Designing a helical minibinder against FlgB

The target was FlgB, a rod protein of the flagellar basal body, from Gammaproteobacteria. Its site was mostly helical, with an apolar stretch bordered by acidic and basic side chains. All structures and binding effects described here were computed, and none was measured in a laboratory.

Target sequence: MIEDIGGITSKLVSLALDVASQRQQVIANNIANAQTANFAPQRVRFETLLDDVLTHSVQPNDEEPMAERLGRIRERLQAGELIEASGDNEVKLDLEMARLAENVLRYRALLEGMSKRGSVIKLAITEGK

Starting binder, 63 residues: DDDDEKALIEIIRIFLRGIEAAISDPEKARELIEEMEKLIESRDNPDIRESFEEWVEILRPMI

Co-folded model of the target and the binder:
Amino acid sequence: MIEDIGGITSKLVSLALDVASQRQQVIANNIANAQTANFAPQRVRFETLLDDVLTHSVQPNDEEPMAERLGRIRERLQAGELIEASGDNEVKLDLEMARLAENVLRYRALLEGMSKRGSVIKLAITEGK
Amino acid sequence: DDDDEKALIEIIRIFLRGIEAAISDPEKARELIEEMEKLIESRDNPDIRESFEEWVEILRPMI
């Protein structure tokens, strides 16, 4: 039985990487518009959705696999539906630069996680050694 | 095992939060690392422990 624990791990880390990539683009756009009048900075909303998927079983379809839930989040990401106004009414360049640096560190840590996912896939397949 | 699957997902969730904390709040990051380690140990599964200790070690040098 191929329970997709390794597949879920891979999909989750891959989704987090895609979010980090889109965040990079959004932060770069905020920085590029730091001197644009009336520009409202944007952000990528992900962690709240992930918490809903991972922590709450309030979905009407409890039979739906986690992989399909993550796939729908990926589709929304690709459609730009996770991009929203940050709530700030102006770009704060020093804050955006800090967020950019933070996102680079996040991306690197996630790449390391992706590289480690092979051991989790082996765990899911291996019969006990 | 459904309990192991939930534990794996939760460990990864804490890892993602740990990345965020390591940048902005090192004390919180240390708390999250401890939480990961406790959750890993609670599974009483040496394969899970071995696999996810590597993930803990991604976070540790960040703080």

The binder's first helix laid Ile9 and Ile12 against the target's Thr9, Leu12, Leu54 and Met66, and Ile19 and Ile23 against the target segment from Glu102 to Leu110. Its Arg13 and Arg17 paired with target Asp51. From its third helix, Trp55 and Ile58 reached the region around target Gly113. Each step changed the binder and was compared with the current lead, the best design up to that point.

The first step combined p.Phe15Leu and p.Ile48Phe, and honestly, the mutant looked like a setback for predicted binding. In the binder's first helix, Phe15 had only grazed target Ala109 and Leu110, while Ile48 in the third had no stable target contact. The variant could not be placed reliably, so the cause remained unclear.

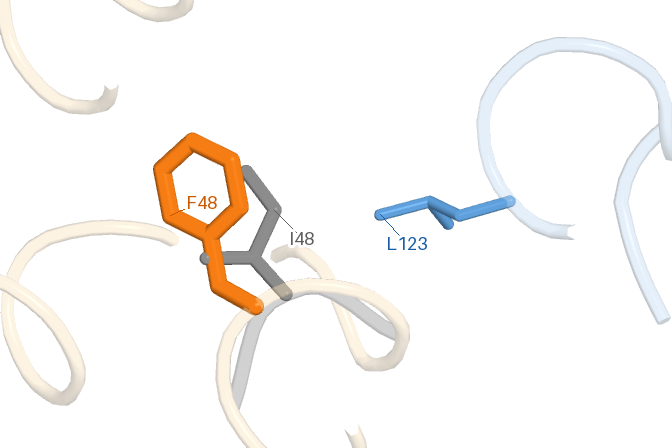
The p.Ile48Phe variant laid onto the earlier pose near target Leu123, with the old side chain gray, the new one orange and target residues blue. Here and below, any dashes link polar atoms that lie close in one sampled model; the text counts only contacts that most of the models share.

In the p.Phe15Leu, p.Ile58Lys variant, predicted recognition of FlgB was poorer than in the current lead. Binder Ile58 had rested against target Ala109, Glu112 and Lys116. A lysine might pair with the glutamate but could also repel Lys116. With no dependable pose, and Leu15 present again, neither change could be singled out.

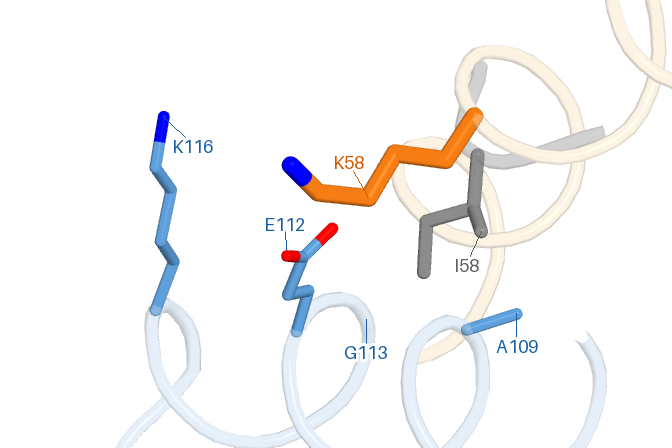
The p.Ile58Lys change with target Ala109, Glu112, Gly113 and Lys116.

Together, p.Glu20Tyr and p.Ile58Ala weakened predicted binding. Binder Glu20 had formed a salt bridge with target Arg106 while lying close to the like-charged Glu102. Tyrosine removed both attraction and repulsion, and alanine shortened the apolar side chain at 58. Either might have mattered, but the pose was too uncertain to tell.

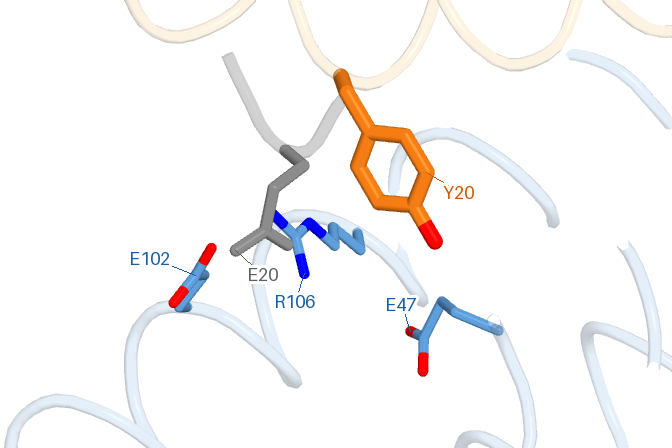
The p.Glu20Tyr change with target Glu47, Glu102 and Arg106.

When it came to p.Trp55Gln with p.Ile58His, modelled binding got worse. Binder Trp55 had spread across target Thr9, Val13, Gly113 and Lys116, with Ile58 alongside. No reliable pose emerged; making both residues more polar plausibly cost the third helix its hydrophobic footing.

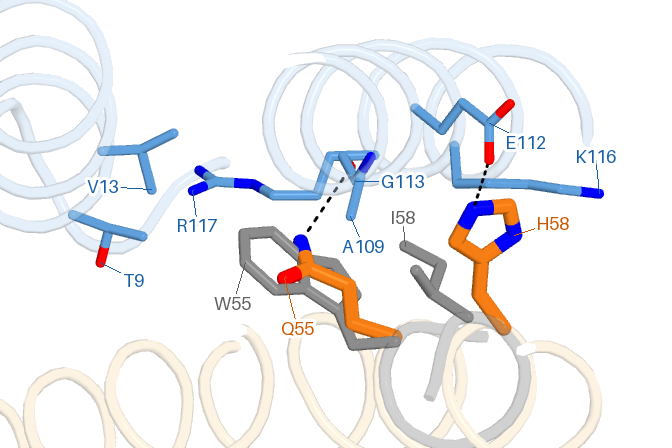
The p.Trp55Gln and p.Ile58His changes amid target Thr9, Val13, Ala109, Gly113 and Lys116.

For p.Leu16His with p.Glu20Arg, the computed outcome was negative for binding. Binder Leu16 had brushed target Ala16, Leu50 and Leu110, apolar company for a histidine. Arginine at 20 put a positive charge where target Arg106 had found a partner. Both explanations were tentative, as the placement was uncertain, and the starting design stayed the current lead.

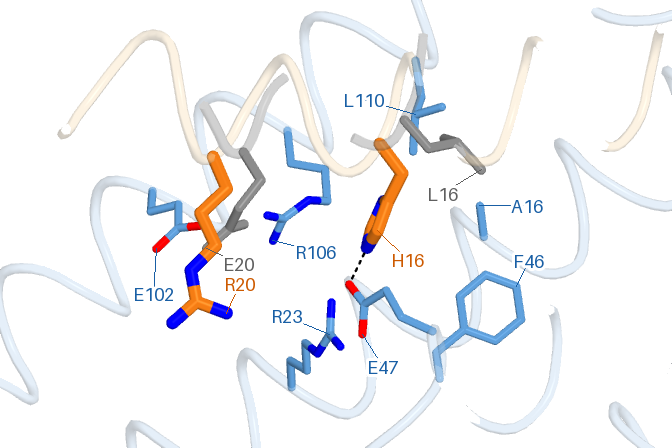
The p.Leu16His and p.Glu20Arg changes near target Ala16, Phe46, Glu102, Arg106 and Leu110.

The variant bearing p.Glu20Asp and p.Lys28Arg was predicted to associate more readily, and became the current lead. The shorter acid kept the salt bridge to target Arg106, though it now lay near Glu47 as well as Glu102. Position 28, in the binder's second helix, had no lasting target contact in either form. Binder Phe15 settled against target Ala109 and Trp55 left target Thr9, so a small reseating may have helped.

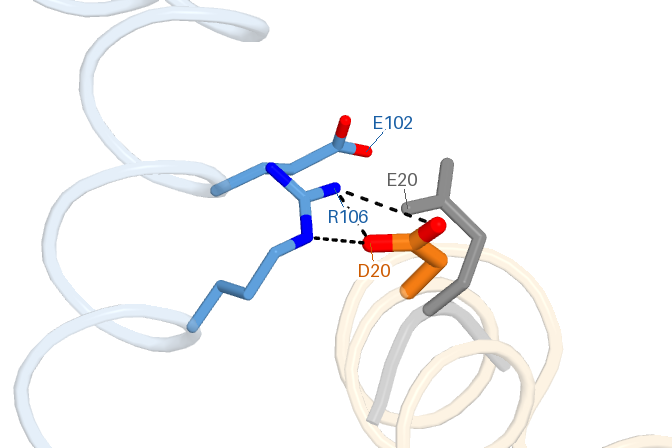
The p.Glu20Asp change with target Glu102 and Arg106.

The p.Ile19Asn, p.Ile58His mutant looked like a step backward in predicted affinity. The binder's isoleucines had flanked target Ala109, with Ile19 also meeting Arg106 and Ile58 meeting Glu112. Polar replacements probably suited that methyl group and the neighbouring aliphatic stems poorly, though there was no trustworthy pose to inspect.

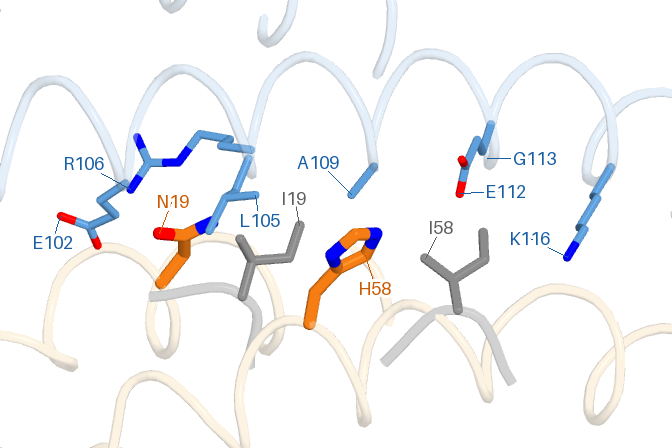
The p.Ile19Asn and p.Ile58His changes along target Leu105, Arg106, Ala109, Glu112 and Lys116.

With p.Phe15Tyr and p.Ile23Lys, modelled recognition was about equal to that of the current lead. Binder Tyr15 stayed against target Ala109 and hydrogen-bonded to its backbone, but lost the contact with Leu110. Lys23 gave up the isoleucine's hold on target Glu102 and Leu105, forming no salt bridge in return. Gains and losses may have cancelled, and neither change was kept.

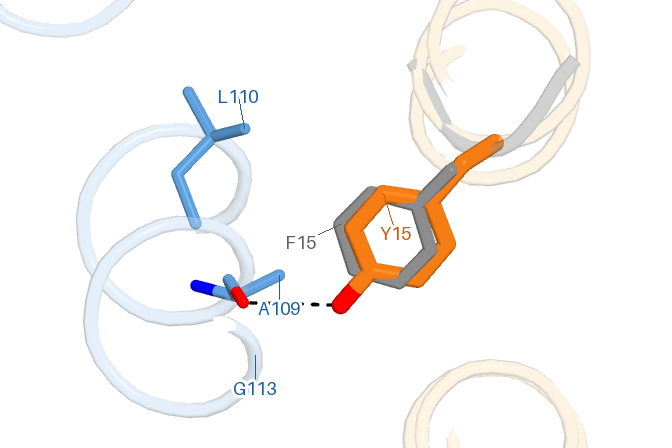
The p.Phe15Tyr change with target Ala109, Leu110 and Gly113.

The pair p.Lys6Trp and p.Glu50Thr left predicted binding essentially unchanged. Binder Lys6, early in the first helix, had leaned on target Val58, and binder Glu50, in the third, had skimmed Ser119. Neither replacement engaged the target consistently, suggesting that those contacts had been worth little. The current lead stood.

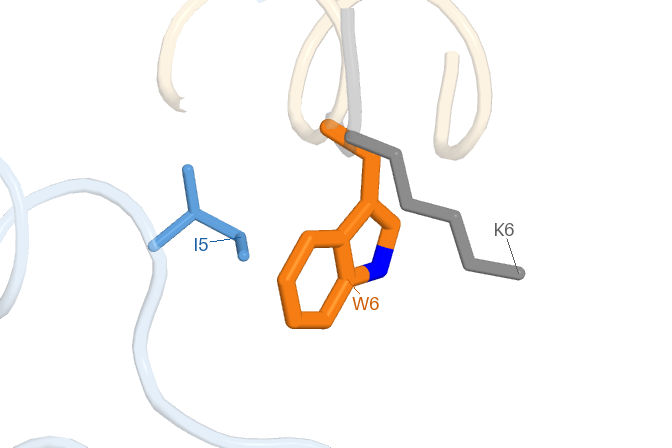
The p.Lys6Trp change near target Ile5, with the old binder laid onto the new pose.

As for p.Phe52Ile, predicted binding got better, and the change was carried forward. Phe52, in the binder's third helix, had touched target Thr9, whereas isoleucine made no persistent contact. Binder Asp20 moved clear of target Glu102, but binder Arg17 lost its bridge to target Asp51, and Trp55 lost a hydrogen bond to the Gly113 backbone. The contacts did not readily explain the gain; the smaller residue may have let the binder's helices settle differently.

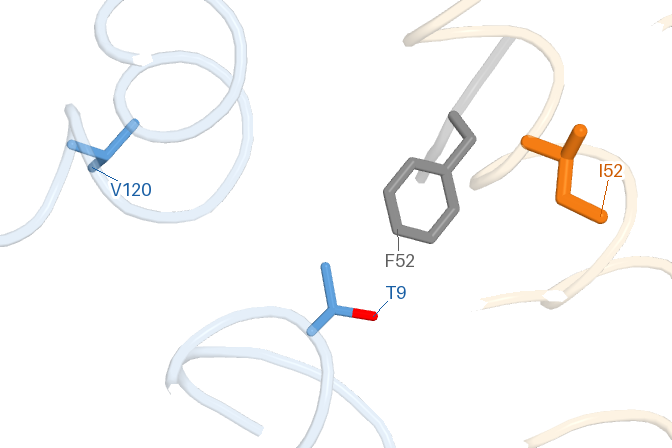
The p.Phe52Ile change with target Thr9 and Val120.

Computed against this new lead, p.Ile19Val with p.Ile58Tyr came out strongly negative for binding. Binder Ile19 had met target Arg106 and Ala109, and Ile58 had met Glu112 and Lys116. The variant had no credible pose. Since valine is shorter and tyrosine much bulkier, shape may have mattered here as well as hydrophobicity.

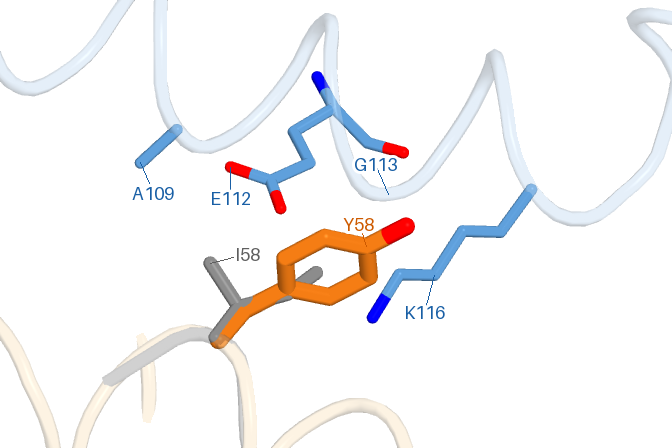
The p.Ile58Tyr change near target Ala109, Glu112, Gly113 and Lys116, with the variant laid onto the earlier pose.

Carrying p.Ile9Met and p.Ile19Glu, the next variant was expected to associate far less readily. Binder Ile9 had nestled among target Ile8, Leu12, Leu54 and Met66. Methionine kept the apolar character but lost the branching, while glutamate at 19 brought a charge toward target Ala109. The pose was unresolved, and so was each change's share of the loss.

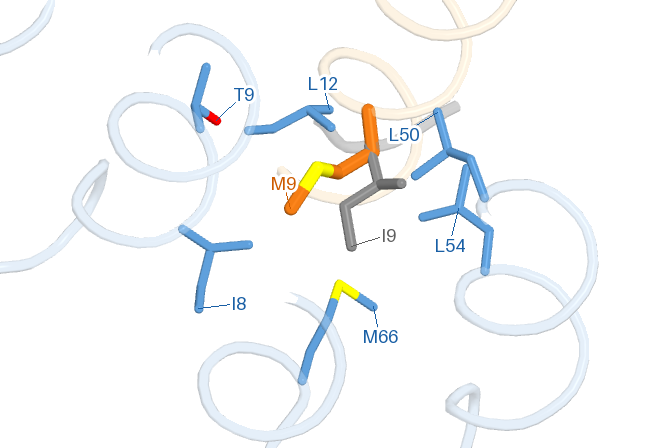
The p.Ile9Met change among target Ile8, Leu12, Leu50, Leu54 and Met66.

Honestly, the p.Arg13Trp, p.Ile58Asn mutant looked like a large step backward for modelled binding. Binder Arg13 had lain along target Leu50 and Leu54 and paired with Asp51; tryptophan touched the same residues but could not form the salt bridge. Asn58 hydrogen-bonded to target Lys116 and lost contact with Glu112. The new bond apparently could not offset the lost charge pair, the lost apolar surface, or both.

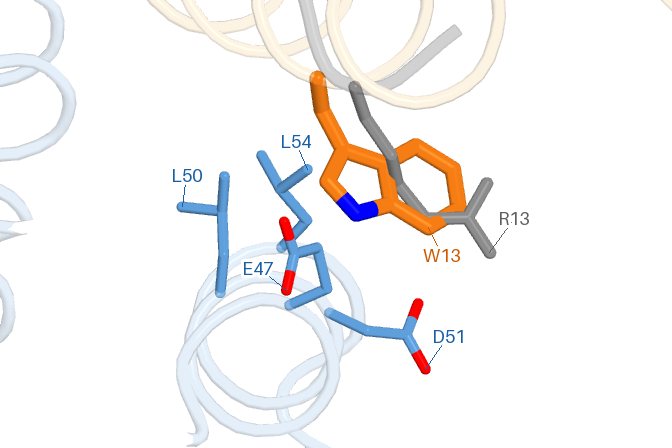
The p.Arg13Trp change with target Glu47, Leu50, Asp51 and Leu54.

In the p.Trp55Phe variant, predicted recognition was far poorer than in the current lead. Binder Trp55 had covered target Val13 and Gly113, whereas phenylalanine lay against Arg117 instead. New contacts elsewhere, including binder Ile19 with target Leu110 and Met62 with Ala109, did not rescue it. This lone change was especially informative: glycine leaves room on a helix face, and the broad indole probably filled it as a smaller ring could not.

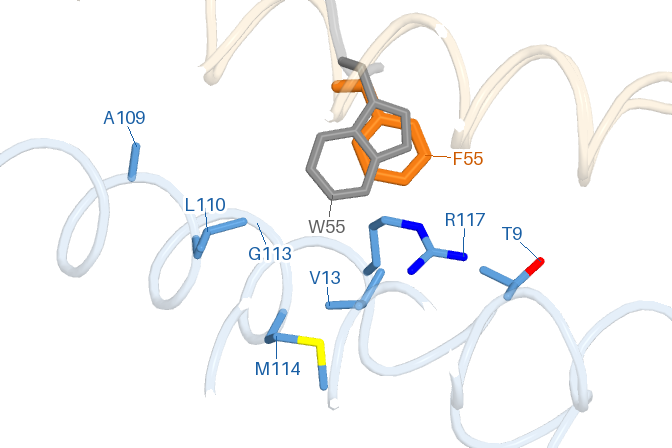
The p.Trp55Phe change amid target Val13, Leu110, Gly113, Met114 and Arg117.

Combining p.Lys6Ala and p.Ile23Phe left computed binding much as it was, and neither was retained. Alanine dropped the contact that binder Lys6 now made with target Met66, while Phe23 met target Glu102 and Leu105 as isoleucine had. The pose shifted, with binder Glu54 reaching target Lys116 and Ile9, Leu16 and Ile19 each losing a partner. Position 23 seemed to accept a ring without obvious profit.

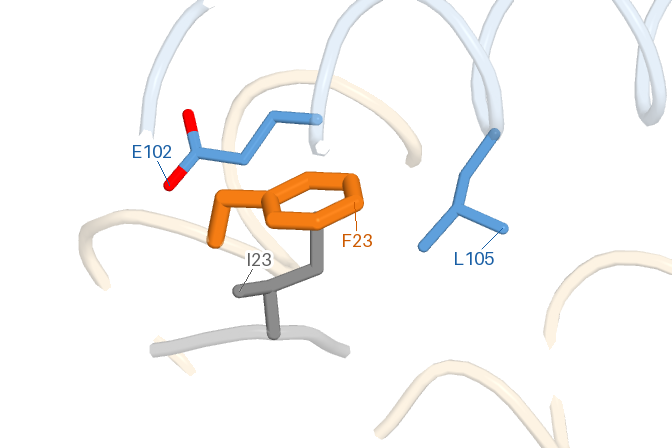
The p.Ile23Phe change with target Glu102 and Leu105.

When it came to p.Lys6Arg with p.Ser51Asp, predicted binding improved, giving a new current lead. Binder Arg6 kept the contact with target Met66, extended onto Leu54 and hydrogen-bonded to that residue's backbone. In the binder's third helix, Asp51 turned the serine's hydrogen bond with target Arg117 into a salt bridge. Both suited their surroundings, so either or both could have contributed.

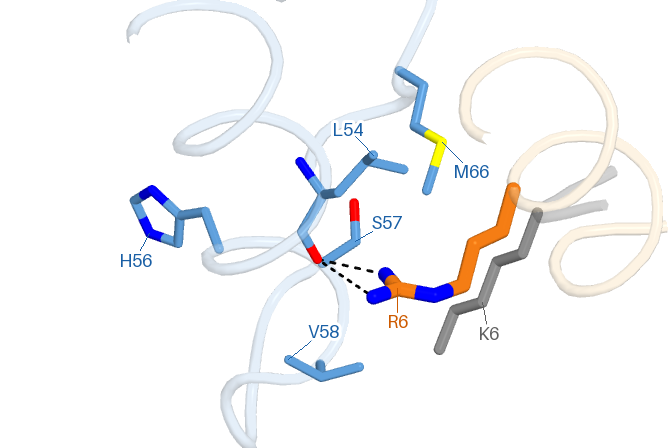
The p.Lys6Arg change near target Leu54, His56, Val58 and Met66.

For p.Arg6Lys with p.Phe15Met, the computed outcome was sharply negative for binding. Back as lysine, binder residue 6 lost its hydrogen bond and its hold on target Leu54 and Met66. Met15 only grazed target Ala109, where the ring had sat firmly. Earlier leads had managed with Lys6, so losing the aromatic may well have added to the drop.

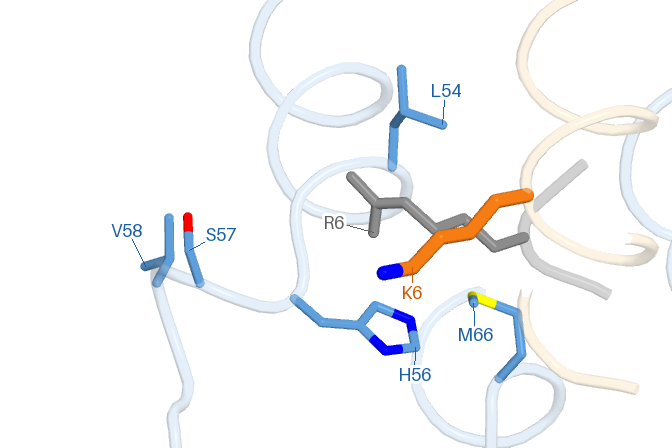
The p.Arg6Lys change near target Leu54, His56, Val58 and Met66.

The variant with p.Glu5Asp and p.Asp20Pro was predicted to associate more readily, and both changes were kept. Binder residue 5 touched target Ile8 before and after. Pro20 surrendered the salt bridge to target Arg106, but replaced the repulsion from Glu102 with a close neutral contact. That trade may have been favorable, although proline can strain a helix and its effect was not isolated.

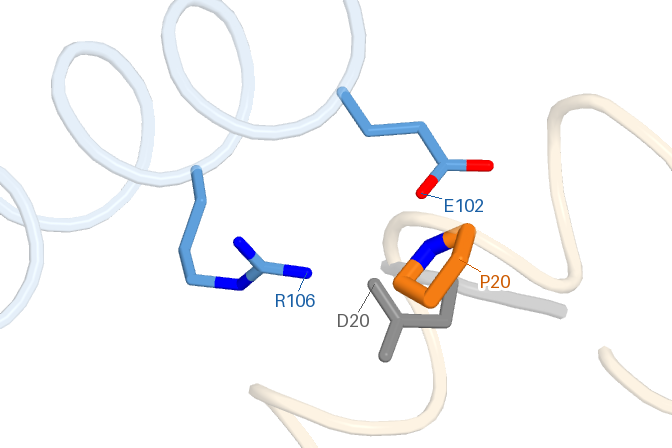
The p.Asp20Pro change with target Glu102 and Arg106.

This last variant was the best overall, with a confidently modelled interface and far better predicted binding than the start. It carried p.Glu5Asp, p.Lys6Arg, p.Glu20Pro, p.Lys28Arg, p.Ser51Asp and p.Phe52Ile.

Final binder: DDDDDRALIEIIRIFLRGIPAAISDPERARELIEEMEKLIESRDNPDIREDIEEWVEILRPMI

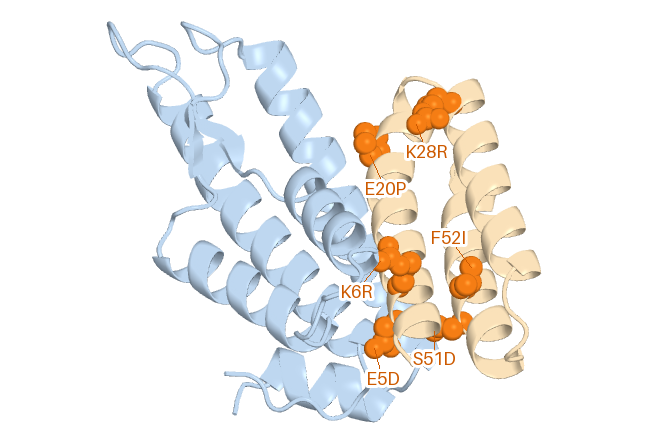
The whole final complex, with the target pale blue, the binder pale orange and side chains that differ from the start as orange spheres.

The predictions favored a hydrophobic centre with well-matched charges around it. The clearest preference was for tryptophan at binder position 55, over target Val13, Leu110 and Gly113. The best designs also kept branched apolar residues at 9 and 12 against target Leu12, leucine at 16 near Leu110, an aromatic at 15 against Ala109, and isoleucines at 19 and 58 along the same target helix. Every variant altered at 19 or 58 fared worse, though always with a second change present.

Around that centre, the models favored binder Arg13 and Arg17 facing target Asp51, Arg6 reaching the backbone of target Leu54, and an acid at binder position 51 facing Arg117. Position 20 did well with compact side chains and did not need its salt bridge, isoleucine was preferred to phenylalanine at 52, and position 23 appeared tolerant. On these predictions, the things to avoid were shrinking Trp55, putting polar groups into the apolar contacts, and trading an arginine's charge pair for bulk.